Design review of a minibinder against a Methylobacterium DUF6894 protein

The target was a DUF6894 domain-containing protein from Methylobacterium, possibly a single domain of a longer chain. Its site combined helices, strands and loops, with hydrophobic side chains bordered by mostly acidic ones.

Target sequence: MAQCFHFDLTDGRTTIPDNEGVEADDLADALKQAEAAIQEMRLDGELASLGRGWKFIIRAGADTILVTIPIS

Starting 75-residue minibinder: PSEKELRIIKLKNIIERMYRRIAKIQAKIDEVEEKEKKNPTEEVRKKKRKLKKKKSIYTLVFIARIIILTEVINS

Backbone model:
Amino acid sequence: MAQCFHFDLTDGRTTIPDNEGVEADDLADALKQAEAAIQEMRLDGELASLGRGWKFIIRAGADTILVTIPIS
Amino acid sequence: PSEKELRIIKLKNIIERMYRRIAKIQAKIDEVEEKEKKNPTEEVRKKKRKLKKKKSIYTLVFIARIIILTEVINS
Repeated sequence: MAQCFHFDLTDGRTTIPDNEGVEADDLADALKQAEAAIQEMRLDGELASLGRGWKFIIRAGADTILVTIPIS
Repeated sequence: PSEKELRIIKLKNIIERMYRRIAKIQAKIDEVEEKEKKNPTEEVRKKKRKLKKKKSIYTLVFIARIIILTEVINS
């Protein structure tokens, strides 16, 4: 059964919640797809000058943080 | 132009490009959902999930850009 993962975006001050979440087979699958999307944005310049220590926080529930992915 | 004005122009351009890309991703999701109705295969389901993950990631960065733009305008 697929699991639901949430990819919240934060800079430590502001958190933009991913309330709907996305289905993935497991954490490794969720990370692979997230990292692919992030890399695509980086190559296209969409992350340019984002700054301020923005990072994705992957969680599998309301408050269980599994992984943090810095973006910059 | 001032440093502030240059930041605003750059941010607006990034936001506009991201909006168009998110719209294209949503269009792909709609197409896949129609295919799923007709032929619910594992291949179609996996494609739908990948597209929804991509849309979620793009949308969150898009929202962050709007927040940053608002802060720059009000600075």

All structures and binding outcomes here came from computation, and none was measured. Below, "position" always refers to the binder, while residues named by letter and number belong to the target. Each mutant was made from, and compared with, the best design so far.

The first mutant combined I to K at position 57 with Y to Q at position 58, and its predicted affinity was far lower. On the binder's second helix, the isoleucine had rested against target F7, A37 and F56, and the tyrosine against M41. The mutant could not be placed reliably, perhaps because polar groups suited this hydrophobic surface poorly.

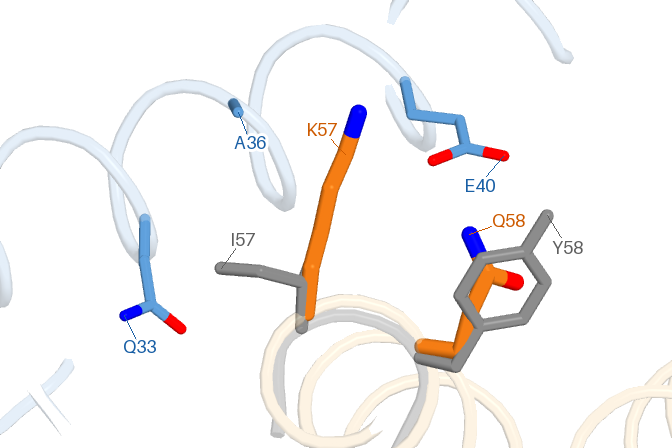
I to K at position 57 and Y to Q at position 58 near Q33, A36 and E40, with the old binder overlaid on the new pose, old side chains gray, new ones orange and target residues blue. In every panel, a dashed line is a polar contact in that particular model; the description keeps to bonds found in a majority of the models.

R to K at position 21 with K to I at position 53 was expected to enhance affinity greatly, and both were kept. Position 21, on the first helix, retained its salt bridges to D44 and E46. Position 53 gave up a salt bridge to D29 and met F7 alongside V22 and Q33. A nonpolar side chain plausibly fitted those neighbours better.

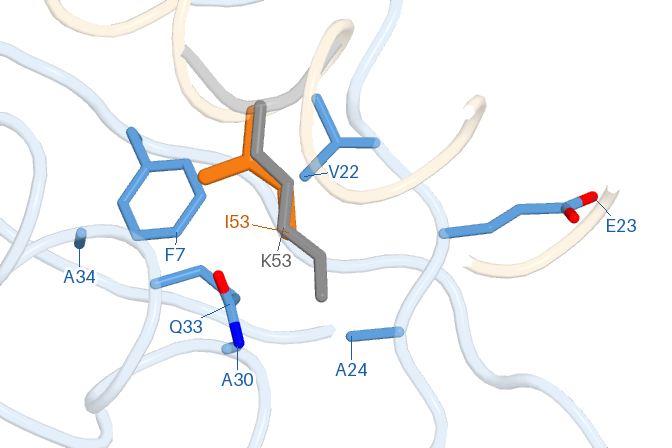
K to I at position 53, with target F7, V22 and Q33.

K to H at position 50, I to Y at position 57 and R to V at position 65 together lowered predicted affinity. Histidine added a hydrogen bond to D29, while tyrosine brought a hydroxyl among isoleucine's nonpolar partners. Valine lost arginine's hydrogen bonds to the E46 and A48 backbone and scarcely reached L50. Either of those last two changes could have been costly.

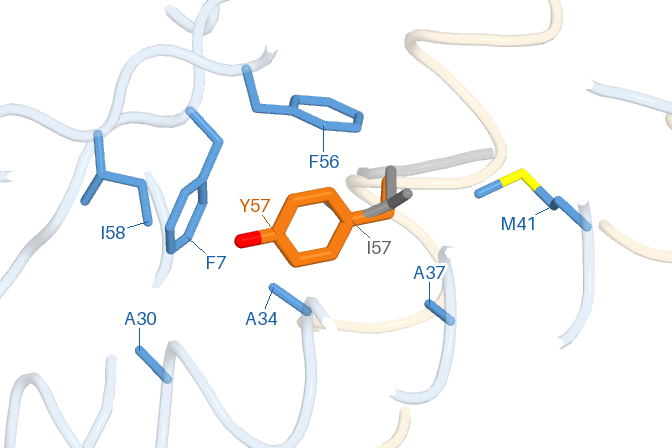
I to Y at position 57, with target F7, A34, A37 and F56.

A mutant with K to L at position 50, I to Y at position 53 and I to W at position 67 was far inferior by the score. Leucine only grazed Q33, and tryptophan lay against T14 instead of I16. Tyrosine reached more of the target and hydrogen-bonded to the E23 backbone, but position 57 lost A34, so the ring may have disturbed nearby packing.

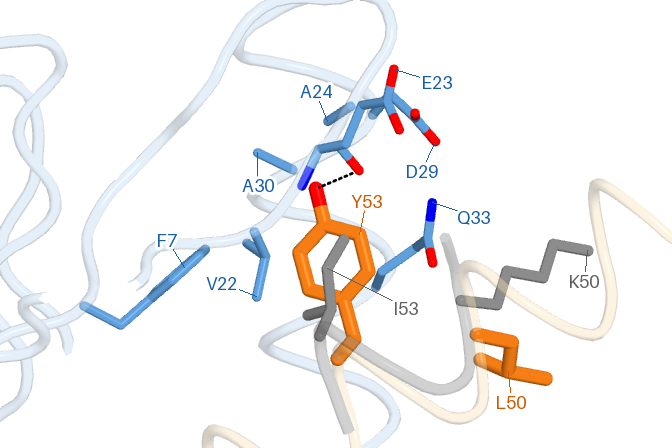
I to Y at position 53 and K to L at position 50, with target F7, E23 and Q33.

Predicted affinity fell with M to K at position 18 and A to F at position 64. The new lysine paired with E46, but position 21 lost both its salt bridges. Phenylalanine added L9, I16 and L50 to alanine's contact with W54. Competition between the lysines or crowding by the ring might have outweighed those additions.

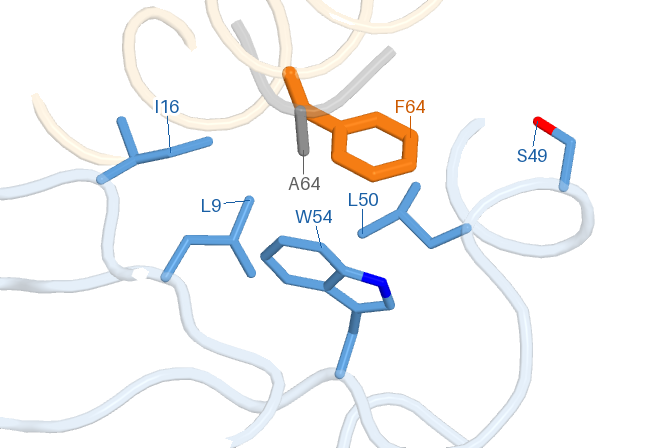
A to F at position 64, with target L9, I16, L50 and W54.

R to L at position 65, made alone, gave higher predicted affinity and was carried forward. Leucine gave up arginine's backbone hydrogen bonds and settled against S49 and L50, while the arginine at position 17 gained bonds to D44 and E46. This spot seemed to suit a nonpolar side chain with more reach than valine.

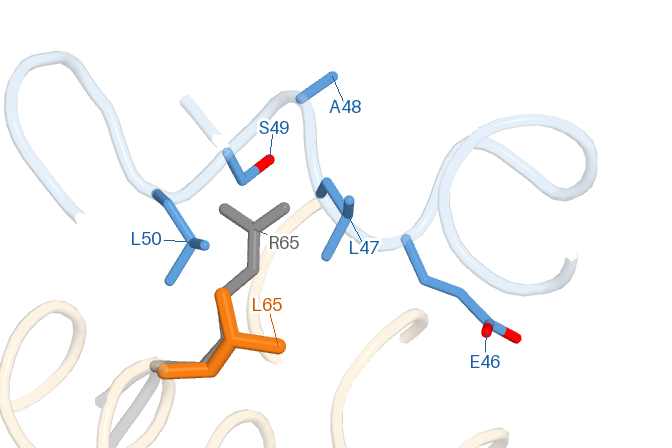
R to L at position 65, with target E46, S49 and L50.

M to L at position 18 left predicted affinity about the same and was not kept. Leucine touched M41 as well as methionine's partner E46, an apparently even exchange of similar hydrophobic side chains.

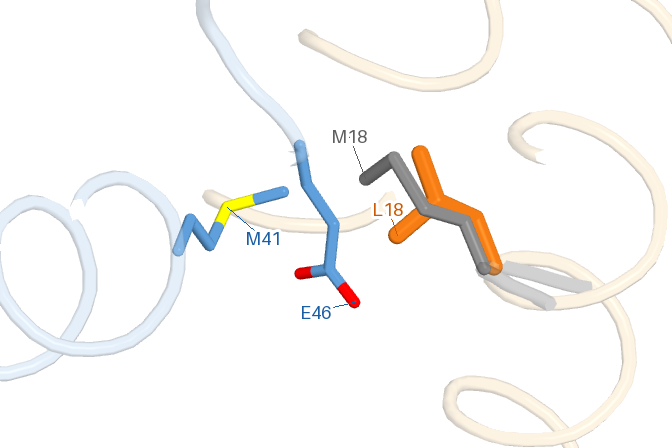
M to L at position 18, with target M41 and E46.

R to N at position 49, I to Y at position 53 and I to L at position 63 were together expected to reduce affinity sharply. Asparagine lost the salt bridge to D25, tyrosine traded A34 for F7, A24 and A30, and position 63 stayed on I16. The lost charge and the bulky ring were both plausible causes.

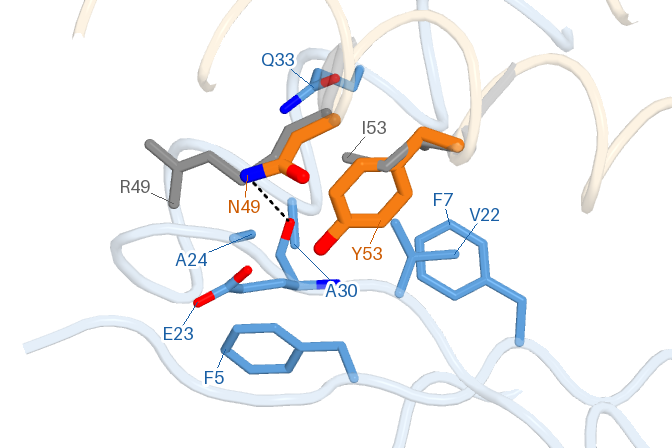
I to Y at position 53 and R to N at position 49, with target F7, V22 and E23.

Combining R to A at position 17 with I to F at position 57 was inferior by the score. Alanine removed the salt bridge to E46 and the hydrogen bond to the D44 backbone. Phenylalanine kept isoleucine's partners and added I38, so it may have fitted too tightly or simply failed to offset that loss.

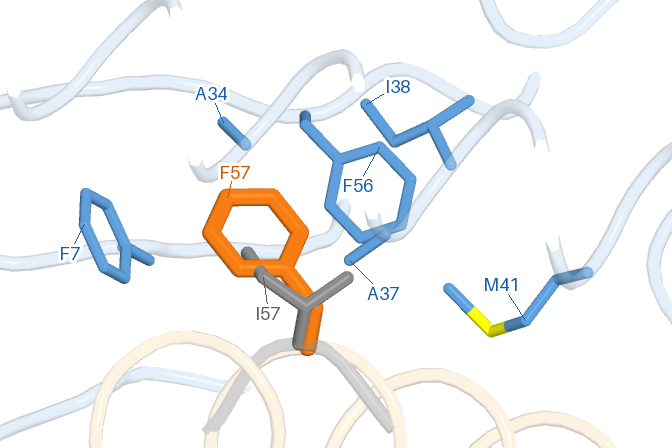
I to F at position 57, with target F7, I38 and F56.

M to H at position 18 with I to F at position 63 had lower predicted affinity. Histidine touched M41 and hydrogen-bonded to E46, and phenylalanine remained on I16. The cost may have been indirect, since positions 17, 65 and 68 lost contacts with D44, S49 and W54, respectively.

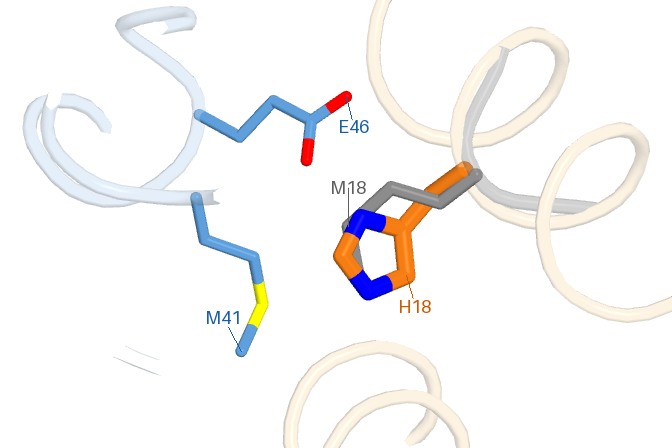
M to H at position 18, with target M41 and E46.

The mutant carrying L to W at position 11, K to H at position 21 and I to L at position 53 was expected to reduce affinity. Tryptophan added a hydrogen bond to S49, and leucine kept isoleucine's partners while adding A30. The clearest loss, and a possible explanation, was that of position 21's salt bridges to D44 and E46.

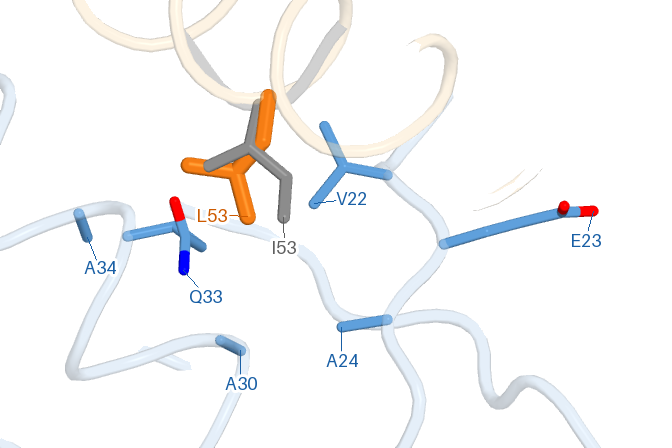
I to L at position 53, with target V22, A30, Q33 and A34.

I to K at position 53, a return to the starting residue, lowered predicted affinity. Lysine regained the salt bridge to D29 but lost A34. This isolated a preference for isoleucine, suggesting that nonpolar packing was worth more here than an ion pair.

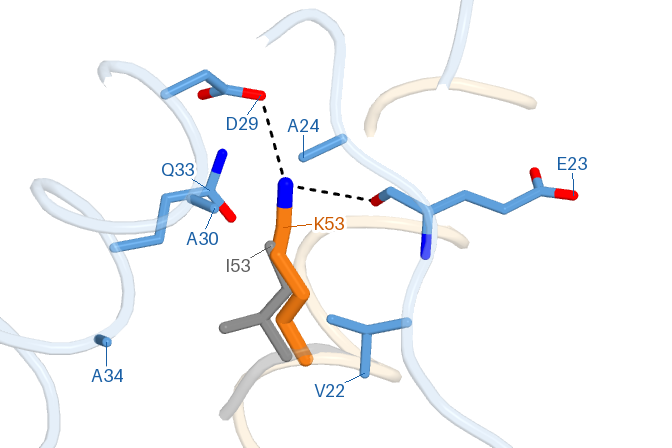
I to K at position 53, with target V22, D29 and A34.

I to L at position 14 with L to F at position 60 was about level by the score and was set aside. Position 14 stayed against E46. Phenylalanine exchanged F7 for P17 and D18 while holding L9, I16 and F56, which may have been enough to compensate.

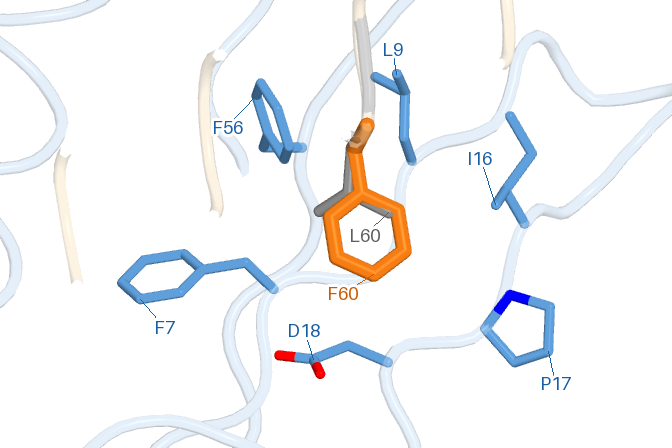
L to F at position 60, with target L9, I16, P17 and F56.

K to M at position 52 made no clear difference to predicted affinity and was dropped. Both side chains merely brushed V22.

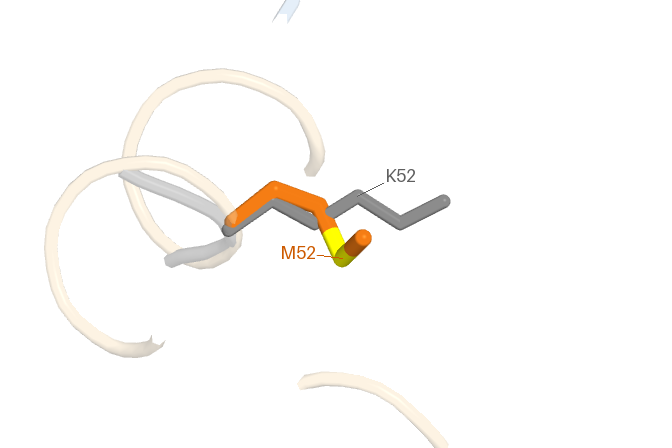
K to M at position 52, with no target residue near enough to draw.

With K to R at position 46, predicted affinity was essentially unchanged, so lysine stayed. Arginine turned a marginal contact with D25 into a salt bridge, perhaps too exposed to water to add much.

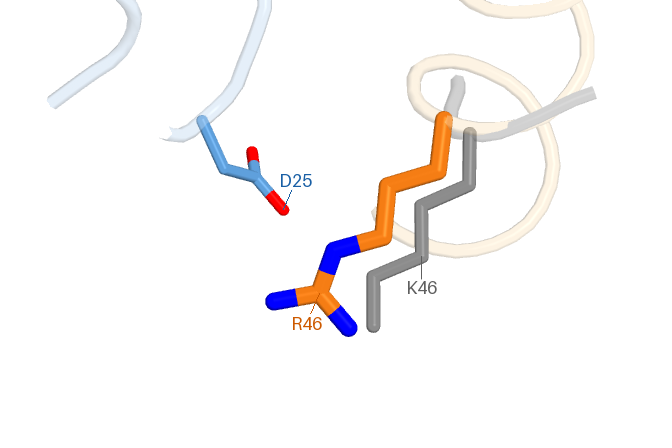
K to R at position 46, with target D25.

R to K at position 17, M to L at position 18 and I to T at position 63 together roughly matched the best design so far by the score and were not adopted. Lysine preserved the E46 salt bridge without the D44 hydrogen bond, leucine again reached M41, and threonine still met I16.

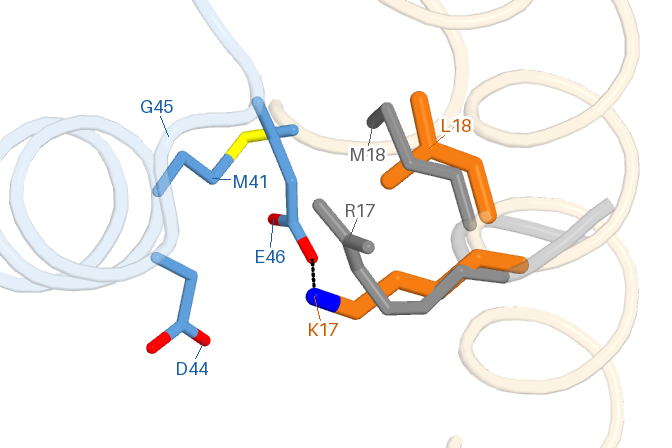
R to K at position 17 and M to L at position 18, with target M41, D44 and E46.

M to L at position 18, K to N at position 50 and S to K at position 56 made a mutant that was superior by the score, and all were kept. Leucine added M41 and asparagine stayed on Q33. Where serine had hardly reached D18 and V22, lysine lay along both and formed salt bridges to D18 and E20. It seemed the likeliest contributor, since leucine alone had been neutral, but it was never separated from the asparagine.

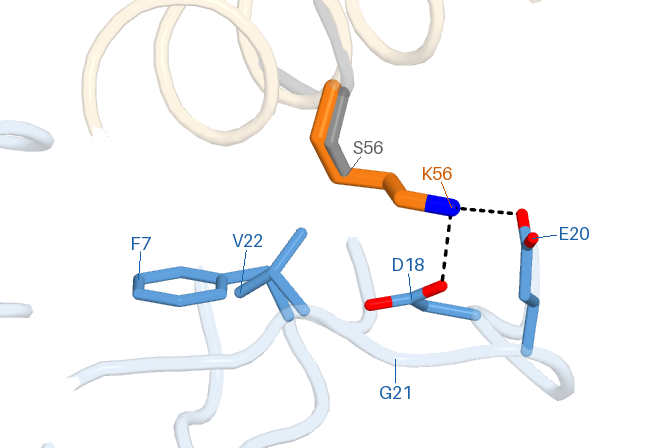
S to K at position 56, with target D18, E20 and V22.

L to N at position 18, I to Y at position 57 and I to M at position 68 gave much lower predicted affinity. Asparagine hydrogen-bonded to E46 but left M41, and position 17 lost its salt bridge. Methionine kept L50 but lost W54. Tyrosine retained isoleucine's partners, though position 53 lost A34, possibly through crowding.

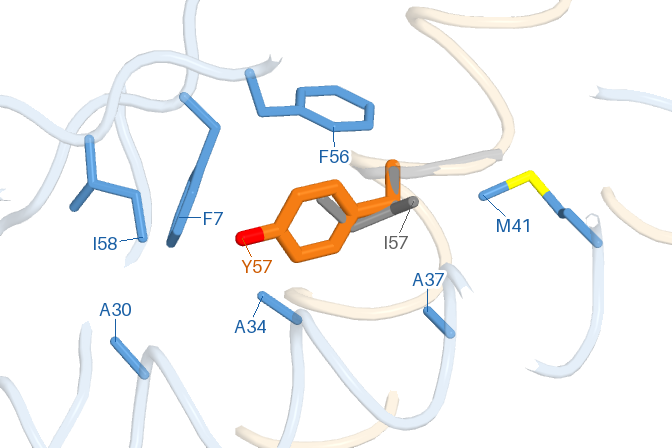
I to Y at position 57, with target F7, A34, A37 and F56.

K to E at position 10 with V to I at position 72 was expected to leave affinity much as it was, and neither substitution was kept. Glutamate hydrogen-bonded to S49, which lysine had only skimmed, and position 72 made no lasting target contact either way.

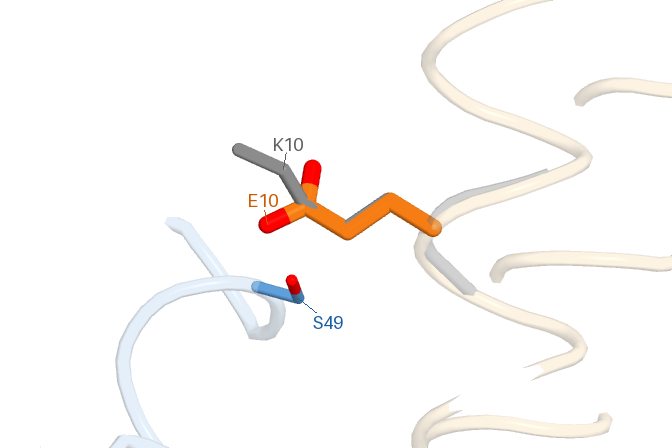
K to E at position 10, with target S49.

The best design overall had far higher predicted affinity than the start. It carried M to L at position 18, R to K at position 21, K to N at position 50, K to I at position 53, S to K at position 56 and R to L at position 65.

Final sequence: PSEKELRIIKLKNIIERLYRKIAKIQAKIDEVEEKEKKNPTEEVRKKKRNLKIKKKIYTLVFIALIIILTEVINS

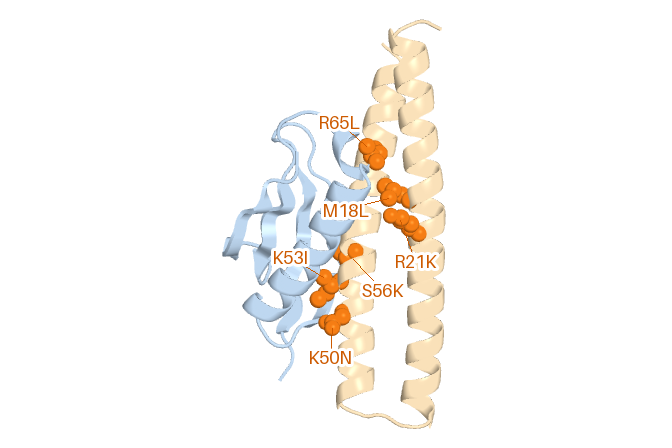
The final complex, with the target pale blue, the binder pale orange and side chains that differ from the start as orange spheres.

The predictions favored a largely aliphatic face on the second helix: isoleucine at position 53 against V22 and A34, isoleucine at position 57 against F7 and F56, and leucine at position 65 against L50. Single substitutions supported the choices at positions 53 and 65. Positions 58, 60, 61, 63, 64, 67 and 68 completed the hydrophobic contact. Around it, the favored designs placed basic side chains at positions 17 and 21 by D44 and E46, at position 49 by E23 and D25, and at position 56 by D18 and E20.

The predictions argued against lysine at position 53. With less certainty, because other substitutions came along, they also disfavored tyrosine there, aromatic or charged residues at position 57, polar residues at position 18, and removing the charge at positions 17, 21 or 49.